# Side-chain replacements in an antibody Fv against a Phycisphaerae nucleotidyltransferase

The site on this nucleotidyltransferase from Phycisphaerae posed a problem of mixed chemistry. Its helices and loops placed acidic and basic side chains beside small nonpolar ones, and any polar group that a binder covers needs a substitute for the water it loses. All structures and binding outcomes described here were computed, and none was measured.

Target sequence: MVKQELTTRLRTAIEHSPYRPSIKSVAVFGSHLHGTAGPDSDIDVLIDFTPEATIGLLEFIEIQEQLTAALGRKVDLLTPQSLSKYFRNQVLHEAQPVYEA

Starting Fv: VH: DVQLQESGPSLVKPSQTLSLTCSVTGDSVTSGLWSWIRKFPGNRLEYMGYVNFDGDATYNPSLKSRISITRDTSKNQYYLDLNSVTTEDTATYYCANSLNEYWGQGTLVTVSA VL: DIVLTQSPATLSVTPGNSVSLSCRASQSVSSLLHWYQQKSHESPRLLIKYASTLHSGIPSRFRGRGRGTRFRLSINSVETEDFGMYFCQQIMSNNRTFGGGTKLEIK

Modelled complex:
């Protein structure tokens, strides 16, 4: 399971984000979910946007950079659609929710 | 409502270690970055470093050999230790949360014989 | 380290007039730049986060803009309580450096 400190910090960063109105949900997956994270491990974050959101590549990169700054640890930001079709259902099932609009 | 308060000595002798405490209420020191920042005479601000949610610290490279930032989660406090101080370390020391939304009141530390 | 150069060092203005303060970064910081006000005997106060987002409780006469290496803070119709020091800070790198500041003073 993801450490409480990480989920609390990530939720707070999302709640105070300039992009919060466009964010539908946020979850953590990867090494932090499975307890295999090293000291320099990226934080794998799954983000889904509201249907009315207009998030392009520049905005997406900004969200990733802002979360990285807020957490002091590199965030690897992904959408469900950017996941491999082979892994998508497994990741969506296993990911631990952190924020829901 | 998050509040931060610095505490520690106002006078430290050269070559000694400057030790300050930041007491945090309204949030947990385990839930973000917690920073130390100082303001020199002449209004120059210097970022000193932070302790992260997992207890790791990152430091200003110019201070790296003599600075330590730690925390005590049971007291909800984090600390600054600055070794081998000189008169050039005379400054007002601030604690602040990760994106500097909340700052302590600041504490003036004078380094003098 | 990322160096932030603020200009001018001092800006004299009559209340009611508008001003613009500059912060230039030695390399791109994307939008990861904050602006602070510090009045005499007070702690710094966050004004603008992420280059252009007004912090909660800050009057709308403050406006931030910029991306990359060039940033500006504008104060529309300066009020007497606005005089003091203004600092930019980048949060792109782990050593979250500040600019040298601009002193806003009454003309």
């Amino acid at each position: 399971m993801v450490k409480q400190e990480l989920t609390t910090r990530l939720r707070t960063a999302i709640e105070h984000s300039p992009y919060r109105p466009s964010i539908k949900s946020v979850a953590v997956f990867g090494s932090h979910l499975h307890g295999t994270a090293g000291p320099d491990s990226d934080i794998d974050v799954l983000i889904d946007f509201t249907p009315e959101a207009t998030i392009g590549l520049l905005e997406f990169i900004e969200i990733q950079e802002q979360l990285t700054a807020a957490l002091g640890r590199k965030v690897d930001l992904l959408t469900p659609q950017s996941l491999s079709k082979y892994f998508r259902n497994q990741v969506l099932h296993e990911a631990q929710p952190v924020y829901e609009a | 409502d998050v509040q931060l308060q610095e505490s520690g000595p106002s006078l430290v002798k050269p070559s000694q270690t400057l030790s300050l405490t930041c007491s945090v209420t309204g949030d947990s020191v385990t839930s973000g970055l917690w920073s130390w920042i100082r303001k020199f005479p002449g209004n120059r601000l210097e970022y000193m470093g932070y302790v992260n949610f997992d207890g790791d610290a990152t430091y200003n490279p110019s201070l790296k050999s003599r600075i330590s930032i730690t925390r005590d989660t049971s007291k909800n406090q984090y600390y600054l230790d600055l070794n081998s101080v000189t008169t050039e370390d005379t400054a007002t020391y601030y604690c602040a949360n990760s994106l500097n939304e909340y700052w302590g009141q600041g504490t003036l530390v004078t380094v003098s014989a | 380290d990322i160096v932030l150069t603020q200009s001018p060092a001092t800006l004299s203005v009559t209340p009611g007039n508008s001003v613009s303060l500059s912060c230039r970064a030695s390399q791109s910081v994307s939008s990861l730049l904050h602006w602070y006000q510090q009045k005499s005997h007070e702690s710094p106060r966050l004004l603008i986060k992420y280059a252009s987002t007004l912090h909660s409780g800050i009057p709308s006469r403050f406006r931030g803009r910029g991306r990359g290496t060039r940033f500006r803070l504008s104060i529309n119709s300066v009020e007497t309580e606005d005089f003091g020091m203004y600092f930019c800070q980048q949060i792109m790198s782990n050593n979250r450096t500040f600019g040298g500041g601009t002193k806003l003073e009454i003309k």

HC and LC mark the binder's heavy and light chains, and numbering is sequential along each chain. Each candidate was made from, and compared with, the best design so far, called the baseline.

## HC Asp54→Glu

HC Asp54→Glu probably gave looser binding than the baseline in the prediction. Both acids at this CDR-H2 position formed a salt bridge with target Arg73. With glutamate, however, HC Asn52 lost its hydrogen bonds to the backbone of target Leu71 and Gly72, and LC Thr53 left target Pro18. The extra methylene may have preserved the charge pair at the cost of shifting its surroundings.

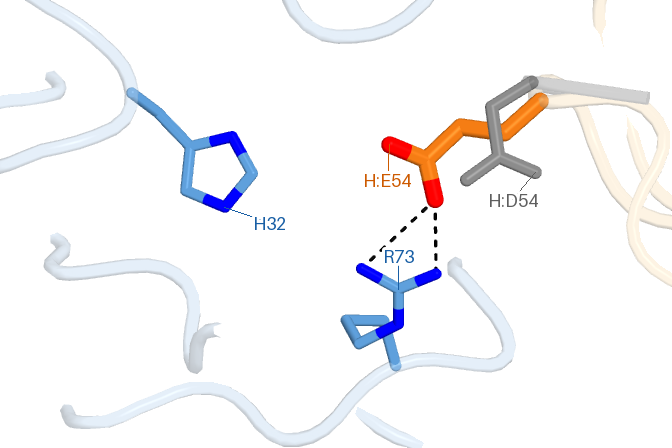
HC Asp54→Glu, with the old side chain in gray, the new one in orange, and target His32 and Arg73 in blue. Each close-up shows one of several predicted models, with close polar atoms joined by dashes; the description keeps to bonds found in a majority of the models.

## LC Leu32→Tyr

The predicted effect of LC Leu32→Tyr on binding was a large reduction. The CDR-L1 leucine had rested against Glu65 and Gln66 on a target helix, whereas the candidate could not be placed reliably on the target. An aromatic ring may have been too bulky for that space.

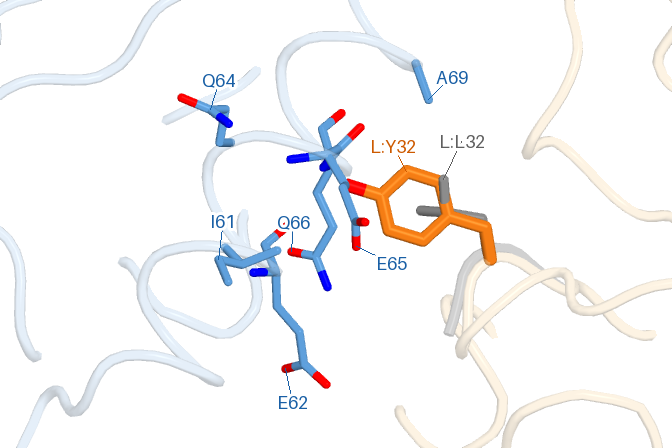
LC Leu32→Tyr, overlaid on the baseline pose near target Glu62, Glu65, Gln66 and Ala69.

## LC Leu32→Tyr + LC Ile91→Leu

Modelled binding after LC Leu32→Tyr + LC Ile91→Leu deteriorated sharply. In the baseline, LC Leu32 lay against target Glu65 and Gln66, and LC Ile91 of CDR-L3 against target Ala69. No dependable complex emerged for the candidate. The second replacement thus failed to rescue the tyrosine, and its own effect remained unknown.

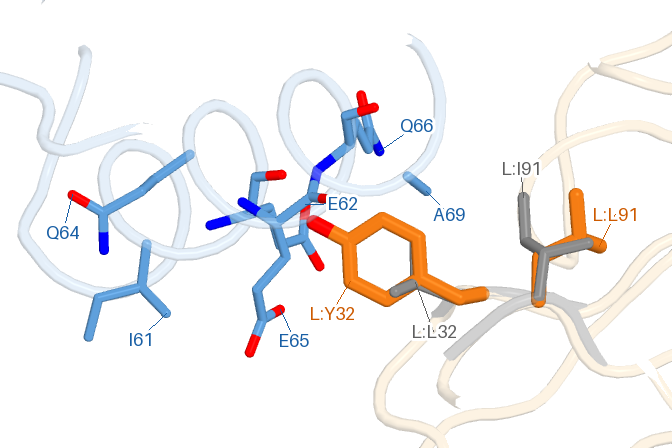
LC Leu32→Tyr + LC Ile91→Leu, overlaid on the baseline pose near target Glu65, Gln66 and Ala69.

## HC Leu33→Ile + HC Phe53→His

The computed interface for HC Leu33→Ile + HC Phe53→His was likely far worse than the baseline's. HC Leu33 of CDR-H1 had touched target Gly72, and HC Phe53 of CDR-H2 had covered target Glu5 and Leu6. The candidate's binding mode was unresolved. Altered branching or the smaller, more polar ring could have been responsible, but the two could not be separated.

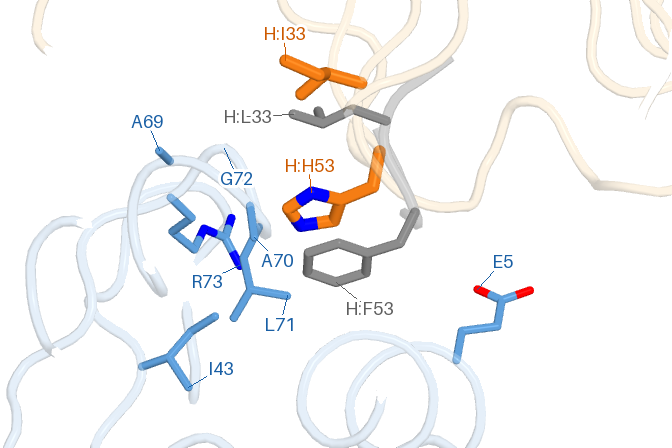
HC Leu33→Ile + HC Phe53→His, shown with target Glu5 and the stretch from Ala69 to Arg73.

## HC Leu33→Gln

After HC Leu33→Gln, the Fv was predicted to bind more tightly. Where leucine had only leaned on target Gly72, glutamine hydrogen-bonded to the backbone of target Ala69 and Ala70. Backbone carbonyls near a helix end often lack partners, which may explain why an amide suited this spot.

HC Phe53 also gained contact with target Arg9 and Leu71, while HC Asn52 lost its bond to target Gly72 and LC Ile91 its contact with target Ala69. This candidate became the baseline.

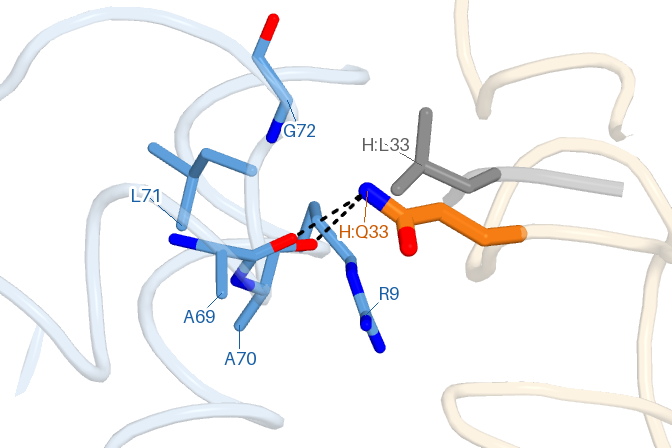
HC Leu33→Gln, shown with target Arg9, Ala69, Ala70, Leu71 and Gly72.

## HC Asp54→Glu alongside HC Gln33

HC Asp54→Glu, repeated on the new baseline, came out much looser in the prediction. Aspartate had paired with target Arg73, but the glutamate candidate yielded no trustworthy arrangement. Since the same charge fared worse in both backgrounds, side-chain length appeared to matter here.

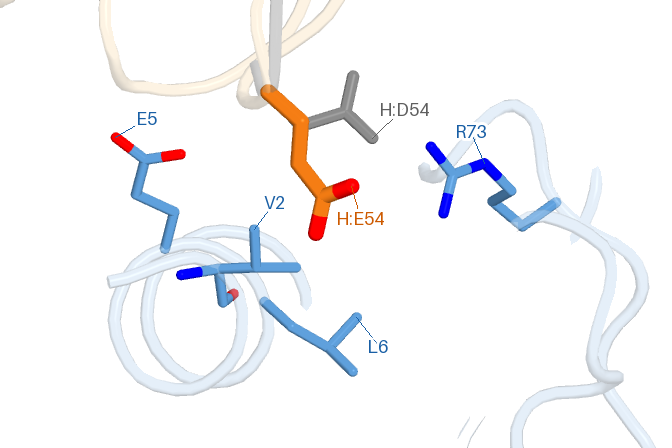
HC Asp54→Glu, overlaid on the baseline pose near target Val2, Glu5, Leu6 and Arg73.

## LC Leu32→Ile

The computed effect of LC Leu32→Ile was a reduction in binding. Like leucine, isoleucine lay against target Glu65 and Gln66. LC Ser31 gained a hydrogen bond to target Gln66 and LC Met92 met target Glu65, while the framework residue LC Arg67 lost its packing against target Glu62. These mixed changes did not explain the decline, and the baseline stood.

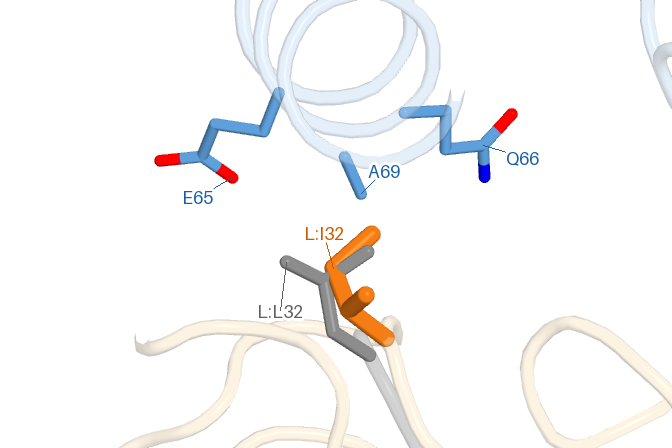
LC Leu32→Ile, shown with target Glu65, Gln66 and Ala69.

## LC Ser30→Asn

Predicted binding after LC Ser30→Asn remained comparable. Either residue at this CDR-L1 position hydrogen-bonded to target Glu65. Asparagine also pressed against that glutamate, and LC Ile91 regained target Ala69. The two small hydrogen-bond donors seemed interchangeable, and serine was retained.

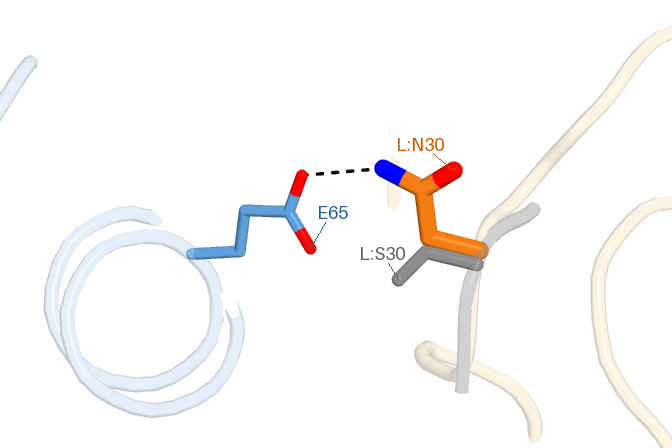
LC Ser30→Asn, shown with target Glu65.

## HC Ser98→Ile

The modelled interface for HC Ser98→Ile was likely better than the baseline's. This CDR-H3 residue only grazed the target, at Arg9 as serine and from Ala69 to Gly72 as isoleucine.

The clearer changes lay elsewhere. HC Gln33 moved a backbone hydrogen bond from target Ala69 to Leu71 and settled against target Arg9, while HC Tyr50 bonded to the backbone of target Gly72. HC Phe53 lost contact with target Leu71, and LC Lys49 lost a bond to the backbone of target His16. The larger nonpolar side chain may have acted indirectly, by repositioning its neighbours. It was carried forward with HC Gln33.

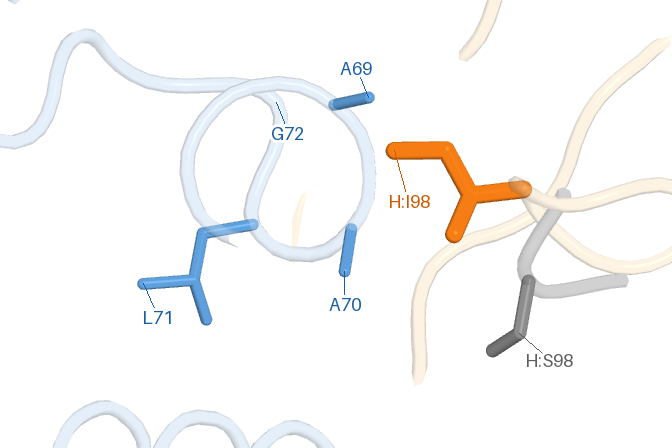
HC Ser98→Ile, with the previous binder overlaid on the new pose near target Ala69, Ala70, Leu71 and Gly72.

## LC Arg96→Val

After LC Arg96→Val, the Fv was expected to bind far more loosely. The CDR-L3 arginine had donated a hydrogen bond to the backbone of target Ala69. Valine's side chain has neither the reach nor a donor, which plausibly explains why no convincing complex was found.

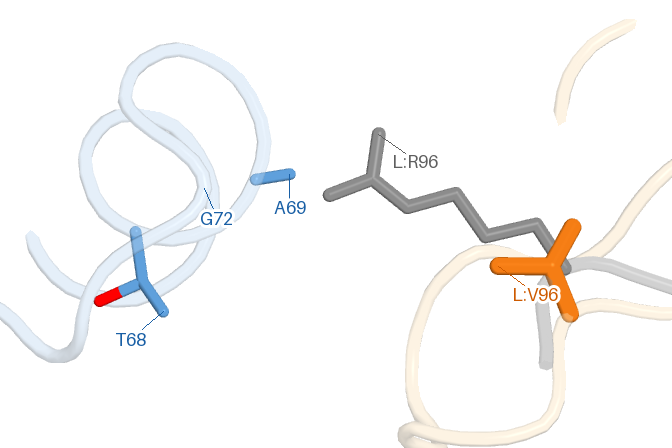
LC Arg96→Val, overlaid on the baseline pose near target Thr68, Ala69 and Gly72.

## HC Ser31→Arg

HC Ser31→Arg was predicted to give much weaker binding than the baseline. The CDR-H1 serine had sat against target Glu5, with its backbone hydrogen-bonded to target Arg9. The candidate's placement was uncertain. Although arginine might have paired with the glutamate, its bulk or its positive charge near target Arg9 may have outweighed that opportunity.

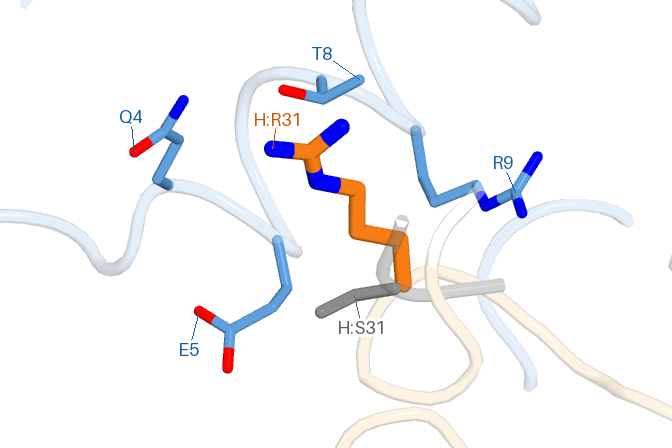
HC Ser31→Arg, shown with target Gln4, Glu5, Thr8 and Arg9.

## LC Leu32→Lys

The effect of LC Leu32→Lys on modelled binding was a steep reduction. Leucine's contacts with target Glu65 and Gln66 gave way to a complex too uncertain to interpret. Together with the tyrosine result, this suggested that the position needed compact nonpolar packing more than a charge complementary to the nearby glutamate.

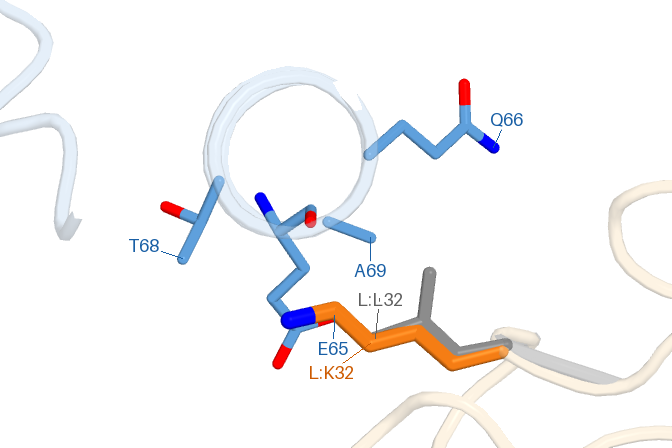
LC Leu32→Lys, overlaid on the baseline pose near target Glu65, Gln66, Thr68 and Ala69.

## LC Leu32→Ile + LC Ile91→Leu

Computed binding after LC Leu32→Ile + LC Ile91→Leu improved. LC Ile32 kept the contacts with target Glu65 and Gln66. LC Leu91 only brushed target Ala69, against which isoleucine had rested in this baseline. New contacts joined HC Asp56 to target Pro39, HC Leu99 to target Ala69 and LC Ser31 to target Glu62, while LC Ser30 lost its hydrogen bond to target Glu65.

LC Leu32→Ile alone had been unfavourable on an earlier baseline, and LC Ile91→Leu was never tried alone, so neither could take the credit. Exchanging the two branching patterns may have seated the Fv better on the helix. Both replacements entered the baseline.

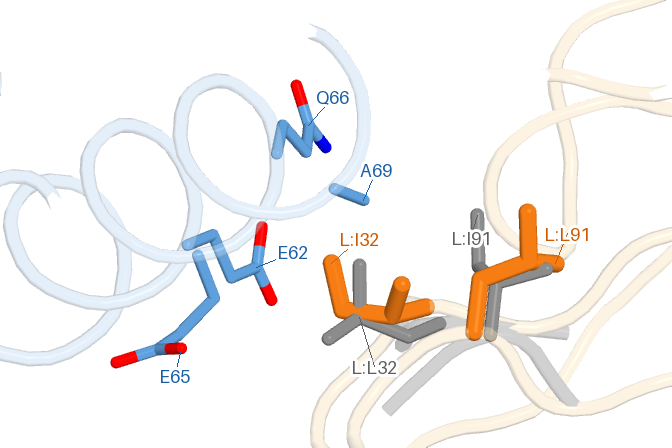
LC Leu32→Ile + LC Ile91→Leu, shown with target Glu62, Glu65, Gln66 and Ala69.

## LC Tyr50→Asn

The predicted interface for LC Tyr50→Asn was likely much poorer than the baseline's. The CDR-L2 tyrosine had spanned target Pro18 and Gln66, and without it the Fv found no well-defined position. Aromatic rings pack well against proline, and a short amide probably could not supply that surface.

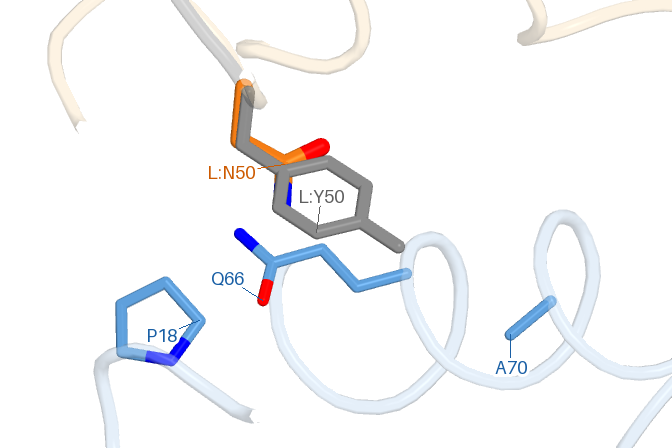
LC Tyr50→Asn, overlaid on the baseline pose near target Pro18, Gln66 and Ala70.

## LC Met92→Arg

After LC Met92→Arg, the Fv was expected to bind about as before. Arginine kept this CDR-L3 position's contact with target Glu65 and added a salt bridge to it, while HC Ser31 gained contact with target Glu5. The cost of stripping water from the charges may have cancelled their attraction. Methionine was retained.

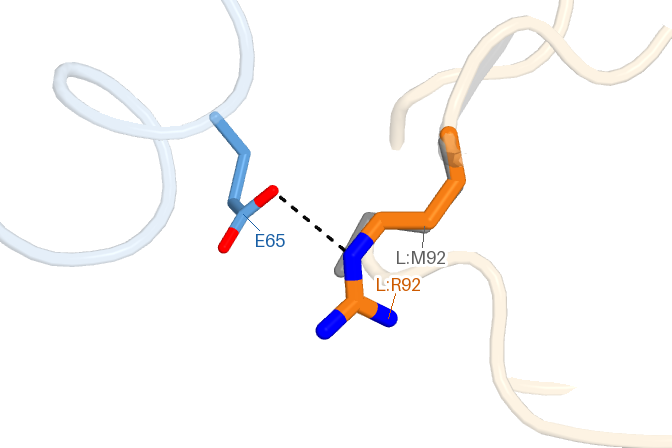
LC Met92→Arg, shown with target Glu65.

## HC Leu33→Gln + HC Ser98→Ile + LC Leu32→Ile + LC Ile91→Leu

The best design combined these four replacements. It was predicted to bind far better than the starting Fv, and its interface was modelled with confidence.

Final Fv: VH: DVQLQESGPSLVKPSQTLSLTCSVTGDSVTSGQWSWIRKFPGNRLEYMGYVNFDGDATYNPSLKSRISITRDTSKNQYYLDLNSVTTEDTATYYCANILNEYWGQGTLVTVSA VL: DIVLTQSPATLSVTPGNSVSLSCRASQSVSSILHWYQQKSHESPRLLIKYASTLHSGIPSRFRGRGRGTRFRLSINSVETEDFGMYFCQQLMSNNRTFGGGTKLEIK

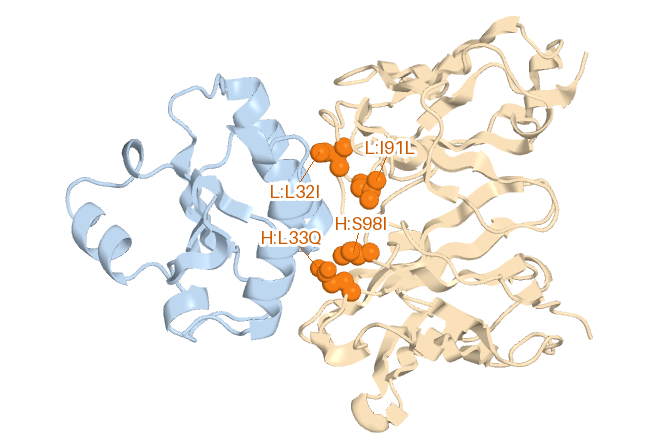
The whole final complex, with the target in pale blue, the binder in pale orange and the side chains that differ from the start as orange spheres.

The predictions favoured hydrogen-bonding side chains aimed at the target backbone from Ala69 to Gly72, where a helix gave way to a loop. HC Gln33, HC Tyr50, HC Asn52 and LC Arg96 filled that role. HC Leu99 covered the two alanines, and isoleucine was preferred to serine at HC position 98.

Around this centre, the favoured packing came from the aromatic LC Tyr50 over target Pro18 and Gln66, and HC Phe53 over target Glu5, Leu6 and Arg9. LC position 32 called for a branched aliphatic residue against target Glu65 and Gln66, with isoleucine favoured only in the design that also carried LC Leu91. Salt bridges linked HC Asp27 to target Arg9, HC Asp54 to target Arg73 and LC Arg67 to target Glu62. HC Asp56 ended near the like-charged target Asp40, a possible liability that went untested.

The predictions argued against lengthening HC Asp54, placing arginine at HC position 31, placing tyrosine or lysine at LC position 32, shrinking LC Tyr50 or LC Arg96, and combining HC Ile33 with HC His53. Overall, they favoured close fit and partners for the target's backbone over added charge.